The target is a general stress protein from Pseudomonadota, possibly a single domain of it.

Target sequence: MATPTEMTAAFWKSIKSDRTVMLGLGTDREVHPRPMTALIEGDADGPVWFFTAVGTDLAESIRAPREAFFTLASKDHELFATVHGRITHDLDREMIDRLWNPFVAAWYEDGKDDPKLALLRFDVDTAQLWLNGSSLVAGVKAVLGVDPKRDYRDKVAKVRLDNRGSDARH

Starting nanobody, numbered sequentially along the chain: QVQLQESGGGLVQAGGSLRLSCAASGSTSGIVSMGWYRQAPGKQRELVAVIILTEILYADSVKGRFTISRDNAKNTVYLQMDSLRPEDTAVYYCNAVVLGYSLELYWGQGTQVTVSS

Predicted starting complex, target first:
Amino acid sequence: MATPTEMTAAFWKSIKSDRTVMLGLGTDREVHPRPMTALIEGDADGPVWFFTAVGTDLAESIRAPREAFFTLASKDHELFATVHGRITHDLDREMIDRLWNPFVAAWYEDGKDDPKLALLRFDVDTAQLWLNGSSLVAGVKAVLGVDPKRDYRDKVAKVRLDNRGSDARH
Amino acid sequence: QVQLQESGGGLVQAGGSLRLSCAASGSTSGIVSMGWYRQAPGKQRELVAVIILTEILYADSVKGRFTISRDNAKNTVYLQMDSLRPEDTAVYYCNAVVLGYSLELYWGQGTQVTVSS
Repeated sequence: MATPTEMTAAFWKSIKSDRTVMLGLGTDREVHPRPMTALIEGDADGPVWFFTAVGTDLAESIRAPREAFFTLASKDHELFATVHGRITHDLDREMIDRLWNPFVAAWYEDGKDDPKLALLRFDVDTAQLWLNGSSLVAGVKAVLGVDPKRDYRDKVAKVRLDNRGSDARH
Repeated sequence: QVQLQESGGGLVQAGGSLRLSCAASGSTSGIVSMGWYRQAPGKQRELVAVIILTEILYADSVKGRFTISRDNAKNTVYLQMDSLRPEDTAVYYCNAVVLGYSLELYWGQGTQVTVSS
């Protein structure tokens, strides 16, 4: 039986290893989450970062900090999540250096100095986590009004993710 | 948003067969479940069949007669209805559950199935 602390640890591990998320702006039924590579510094806690490009719809839709969410389905189906927070532009040169990798580099012909480079900071607030595929199935059954409640309670958590520890990483 | 479009309903004699289709369009990448409910006049909407990730669930009243399947490439779910009975007469609704900001439930407009004796 996984505790909220253990589920939070699994979440950060999955972000570190599986990186691809579906990022959406706004709340409830807002349009068209898009695949993005989620990057974190270190192993846990702190902002989630996304590289993008000036001039894209995503970059242009974020003129000031705004509500956003992303969803995660880990490759091994051991974790599903919806993560809520706020997103803003934050072209932090030290963070660009720390997060730079071959997958990011492939998108920018001029490297770290590419004038199209944009970096988004996602400050995490809360998440709902489902520890495995069976727990997500149980959550979906609950939404559909189909039966039985006991089998999924221990594997679903709504957690508050604390970004403030990572803000010390200037 | 996800939009759901049902097709394939109609009038059929008892003992006959019918195949329903439901195509999902829009923001389909987060779909974790697709399925069918039905509602006869004066009755509550009831589950018929659903695919949740890889798990399939049928109502007891249709087991062995109905088969749900999904074409992931087309984001389309099908309901093959065999050995139809007059009590299967209902409006059949497609639904989908999407993992997005939360787990969100979407419904189609419904398609009428009428089974005459």

All structures and binding outcomes here are computed predictions, not experimental measurements.

The first step puts arginine in place of the binder's Tyr101 and glutamine in place of Leu105, both in CDR3, and predicted binding is much weaker. In the parent sequence, Tyr101 lies against the target's Thr27, Phe69 and His84, its backbone hydrogen bonding to target Thr82 and His84, while Leu105 makes a backbone hydrogen bond to target Arg29. The variant has no reliable pose. Losing the aromatic ring may matter, but the two effects cannot be separated.

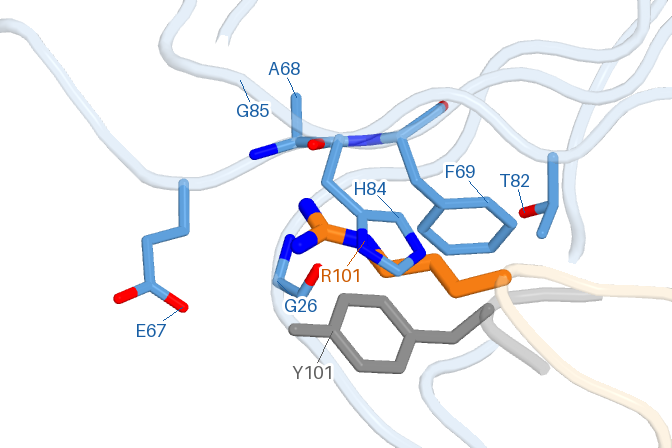
Arginine in place of Tyr101, overlaid on the parent's pose near target Phe69, Thr82 and His84, with the old side chain gray, the new one orange and target residues blue. The close-ups each come from a single predicted structure, whose polar contacts are dashed; the text counts only contacts that most of the models share.

Asparagine in place of Tyr101, with phenylalanine in place of Leu103, is strongly disfavored by the calculation. Again the binder cannot be placed with confidence. The parent's Leu103 nestles among target Trp130, Leu136, Gly139, Val140 and Val143, where a rigid ring may fit poorly, and asparagine offers little of the tyrosine's packing surface.

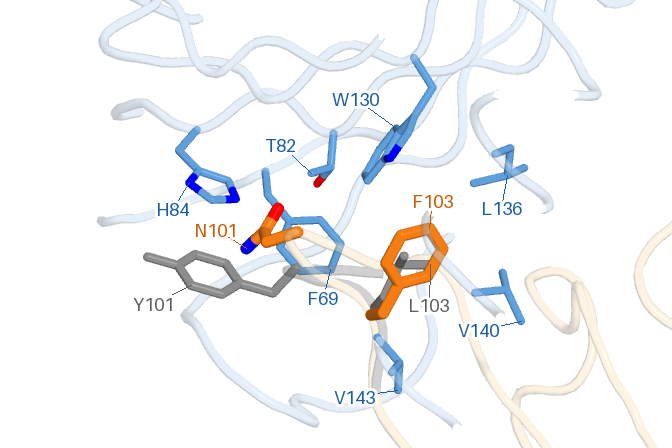
Phenylalanine in place of Leu103 and asparagine in place of Tyr101, overlaid on the parent's pose near target Phe69, Trp130 and Val140.

With alanine in place of Ser29 in CDR1 and phenylalanine in place of Val50 in CDR2, predicted binding is stronger. Residue 29 loses most of its contact with target Met22, but Phe50 rests against target Leu144, which valine only grazed. The binder's Val32, Tyr37 and Leu57 also gain packing on target Leu136, Leu144 and Val146, respectively. Better burial of this hydrophobic stretch may explain the gain, and both replacements enter the parent sequence.

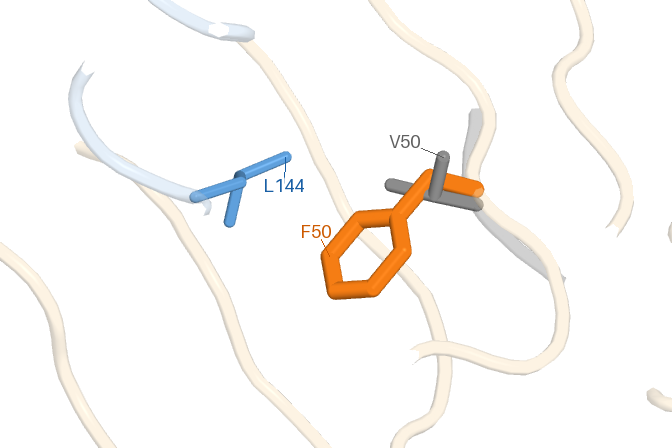
Phenylalanine in place of Val50, with target Leu144.

Lysine in place of Ser27 in CDR1 is computed to be unfavorable. Serine's hydrogen bond to target His32 gives way to simple packing, and the binder's Val32 loses its hold on target Leu136. The flexible, charged side chain apparently does not repay these losses.

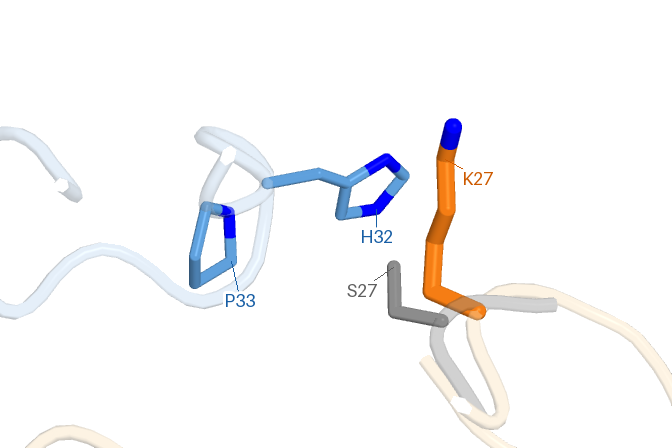
Lysine in place of Ser27, with target His32 and Pro33.

Tyrosine in place of the same Ser27 is favored by the calculation. It also gives up the hydrogen bond, but spreads across target Met22, His32 and Pro33, all good partners for an aromatic face. The binder's Gln1 additionally gains hydrogen bonds to the backbone of target Asp28 and Arg29. Tyr27 is carried forward.

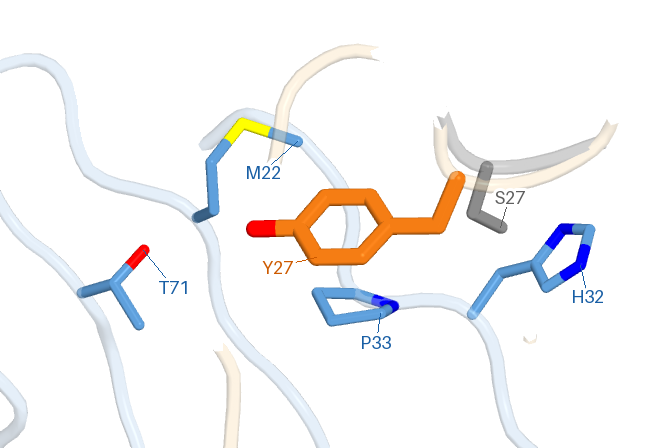
Tyrosine in place of Ser27, with target Met22, His32 and Pro33.

The next step, leucine in place of Asn95 and tyrosine in place of Leu105 in CDR3, weakens predicted binding. Residue 95 still only brushes target Leu144, and residue 105 still meets target Val143. The new side chains thus add no partners, while Gln1 loses its hydrogen bonds to target Asp28 and Arg29.

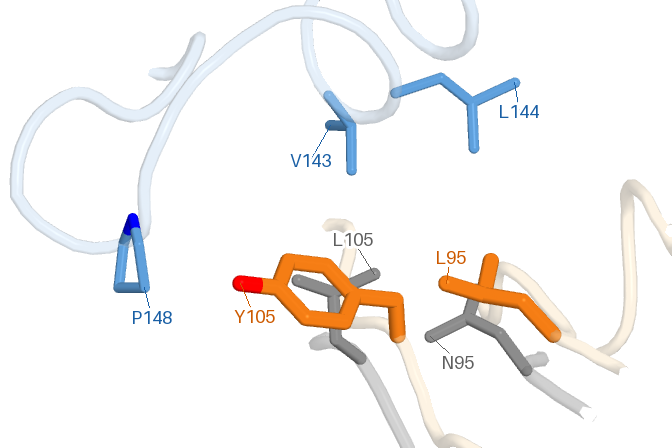
Tyrosine in place of Leu105 and leucine in place of Asn95, with target Val143 and Leu144.

Leucine in place of Ser33 in CDR1, together with glycine in place of Ser102 in CDR3, is computed to be highly unfavorable. Leu33 packs against target Val140 and Leu144, which serine hardly reached, and Gly102 makes only faint contacts. However, the framework's Tyr37 loses its hydrogen bond to the backbone of target Leu144, and Gln1 loses hydrogen bonds too. The added bulk may displace the binder, or glycine may loosen the loop.

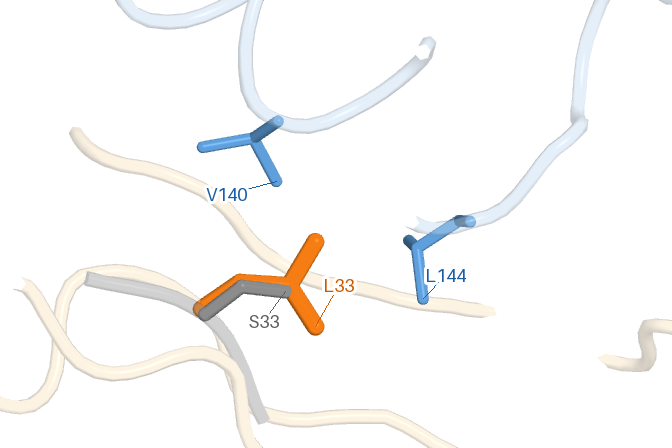
Leucine in place of Ser33, with target Val140 and Leu144.

Predicted binding falls sharply with arginine in place of Gly26, valine in place of Leu99 and tryptophan in place of Leu103. No dependable pose emerges. In the parent, Gly26 just reaches target His32, and Leu99 lies on target Thr71, Thr82 and Trp130. Valine may be too short there, and tryptophan too large for the site of Leu103, though no single replacement can be blamed.

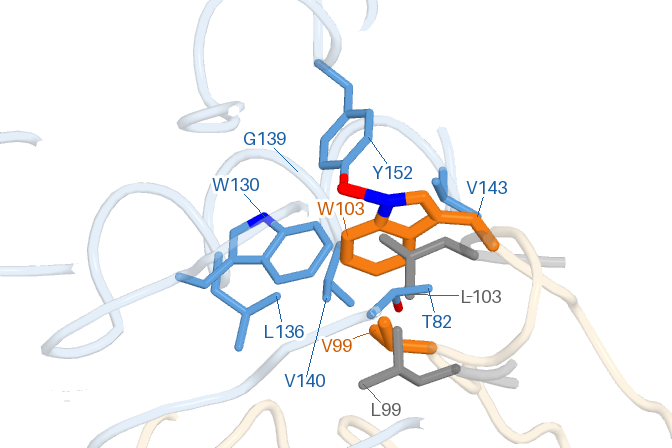
Tryptophan in place of Leu103 and valine in place of Leu99, with target Thr82, Trp130 and Val140.

Alanine in place of Leu53 in CDR2, combined with aspartate in place of Asn95, is heavily disfavored by the calculation. The pose becomes uncertain. Alanine probably cannot cover target Gly133, Leu136 and Val137 as leucine does, and aspartate brings a charge near the nonpolar target Leu144.

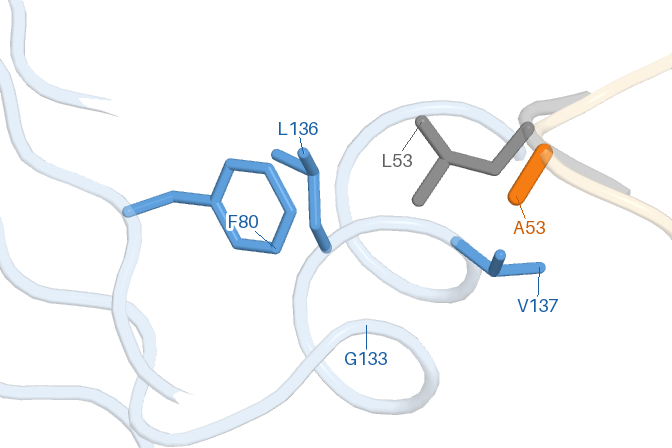
Alanine in place of Leu53, overlaid on the parent's pose near target Gly133, Leu136 and Val137.

Serine in place of Tyr27, valine in place of Phe50 and threonine in place of Ser102 leave predicted binding far weaker. Ser27 keeps only a trace of contact with target Pro33, Val50 scarcely reaches target Leu144, and Gln1 loses contacts with target Asp28 and Arg29. Residue 102 has no stable partner before or after, so the lost aromatic packing is the likelier cause.

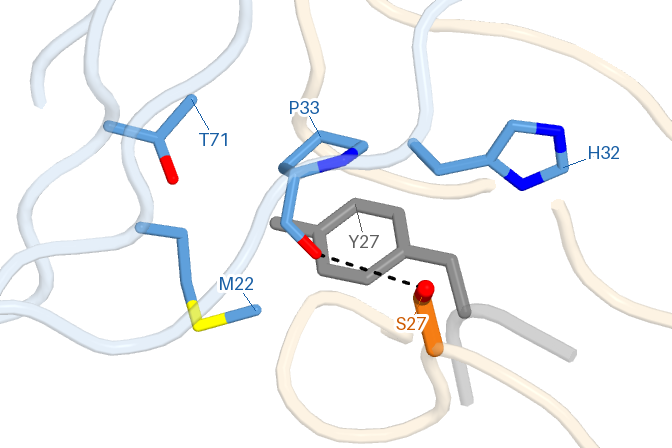
Serine in place of Tyr27, with target Met22, His32 and Pro33.

When valine in place of Phe50 is paired with glutamine in place of Leu105, predicted binding is essentially unchanged. Residue 50 again withdraws from target Leu144, and Gln1 loses hydrogen bonds. Gln105, however, packs on target Val143 and Leu144 and hydrogen bonds to the Val143 backbone, which may compensate. The parent sequence is retained.

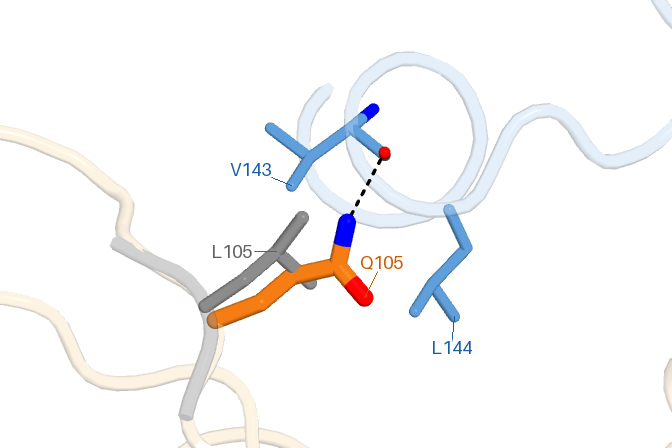
Glutamine in place of Leu105, with target Val143 and Leu144.

Proline in place of both Tyr27 and Leu53 is computed to be very unfavorable. The calculation finds no convincing pose. Both replacements remove side chains that cover target surface, around His32 and Leu136 respectively, and proline's restricted backbone may also distort the loops.

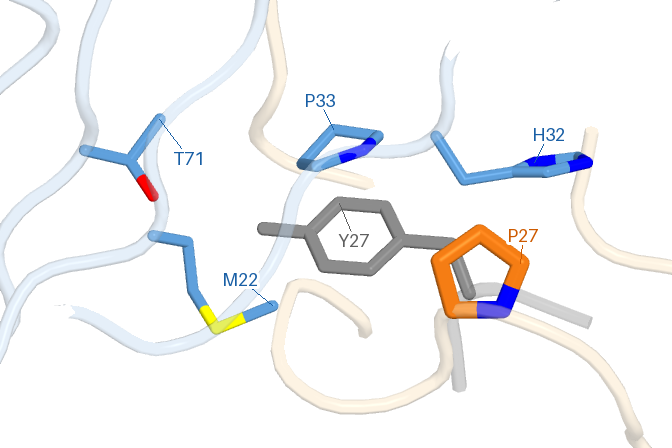
Proline in place of Tyr27, with target Met22, His32 and Pro33.

Valine in place of Leu57 in CDR2 and serine in place of Gly100 in CDR3 strengthen predicted binding. Residue 57 remains at the fringe, near target Val146, and residue 100 keeps its backbone hydrogen bond to target Thr82, while Gln1 and Leu99 each lose an interaction. The contacts do not explain the gain. Both replacements join the parent sequence.

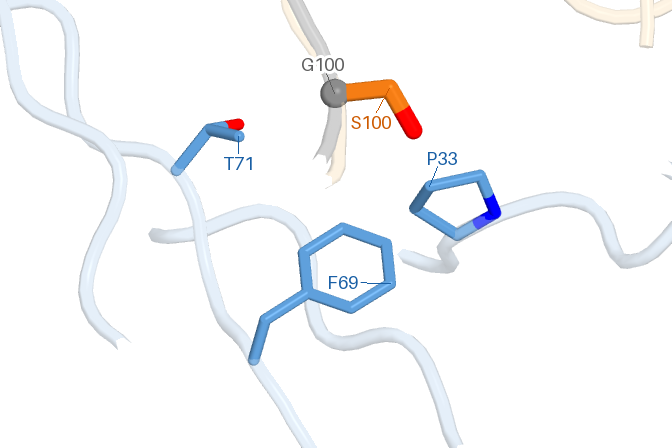
Serine in place of Gly100, with target Pro33, Phe69 and Thr71.

Glycine in place of Ser100, tryptophan in place of Glu104 and glutamine in place of Leu105 are together favored by the calculation. Glu104's salt bridge to target Arg29 is exchanged for tryptophan packing on target Asp28, Arg29 and Phe69, and such burial can be worth more than an exposed charge pair. Residues 100 and 105 keep their contacts. The binder's Leu53 gains target Phe80 and Leu99 regains target Thr82, although Leu103 slips from target Leu136. All three replacements are kept and share the credit.

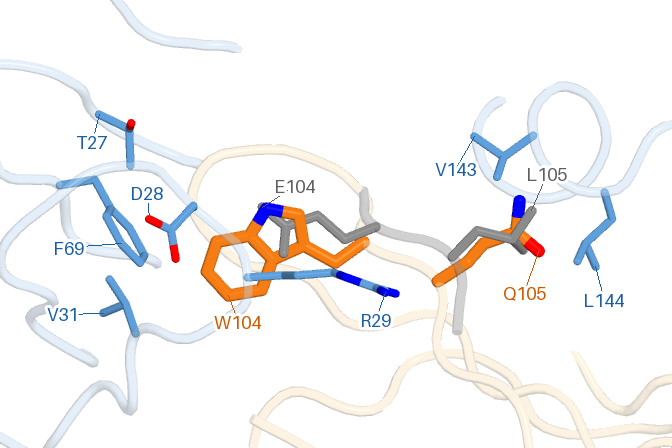
Tryptophan in place of Glu104 and glutamine in place of Leu105, with target Arg29, Phe69 and Val143.

With tryptophan in place of Tyr27 and glutamine in place of Tyr101, predicted binding is much weaker. Trp27 keeps the same partners, whereas Gln101 keeps its backbone hydrogen bonds but loses target Thr27. Neighboring Leu99 and Trp104 lose packing too. This suggests that the ring at 101 helps seat CDR3, although a cost from Trp27 cannot be excluded.

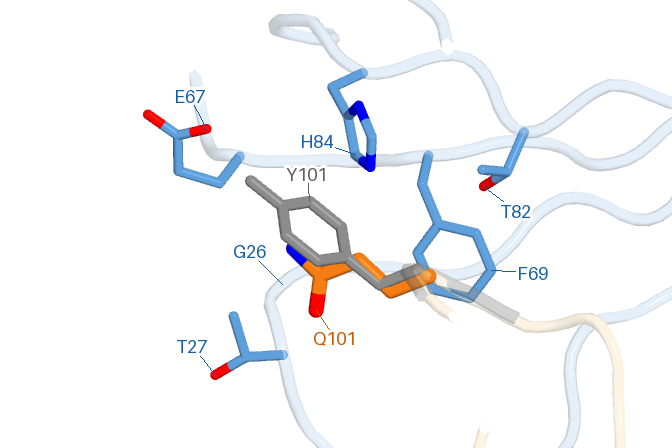
Glutamine in place of Tyr101, with target Thr27, Phe69 and His84.

The best design is therefore the parent sequence carrying Tyr27, Ala29, Phe50, Val57, Trp104 and Gln105, with Gly100 restored. Its predicted binding is far stronger than that of the starting nanobody, and its interface is modelled with confidence.

Final sequence: QVQLQESGGGLVQAGGSLRLSCAASGYTAGIVSMGWYRQAPGKQRELVAFIILTEIVYADSVKGRFTISRDNAKNTVYLQMDSLRPEDTAVYYCNAVVLGYSLWQYWGQGTQVTVSS

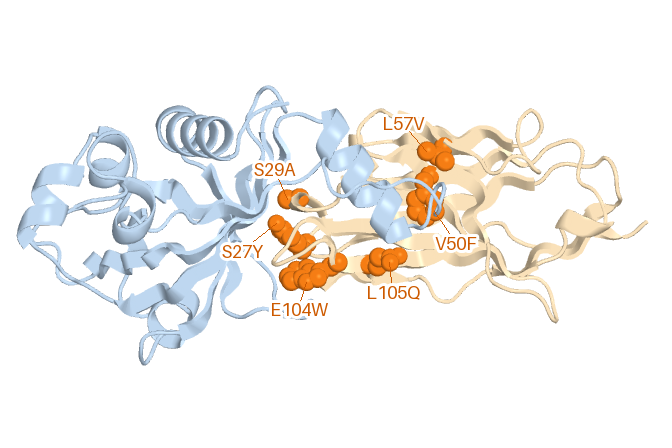
The final complex, with the target pale blue, the binder pale orange and side chains that differ from the start as orange spheres.

For this target, the predictions favor aliphatic side chains at binder positions 52, 53, 97 and 103 against the helical surface from target Leu136 to Leu144. Alongside them, binder Tyr37 and Phe50 meet target Leu144, and binder Glu55 pairs with target Lys141. On the target's strands, the favored arrangement is binder Leu99 against Trp130, binder Tyr101 against Phe69 and His84, and backbone hydrogen bonds from binder positions 100 and 101 to Thr82. The target's loop suits aromatic rings, with binder Tyr27 on His32 and Pro33 and binder Trp104 on Arg29.

The calculations disfavor lysine or serine at binder position 27 relative to tyrosine. On the evidence of combined replacements only, they also argue against removing the ring at 101, enlarging 33 or 103, shortening 53 or 99, and putting proline at 27 or 53. Extra hydrophobic contact is not favored in itself when it comes with the loss of hydrogen bonds to the target's backbone.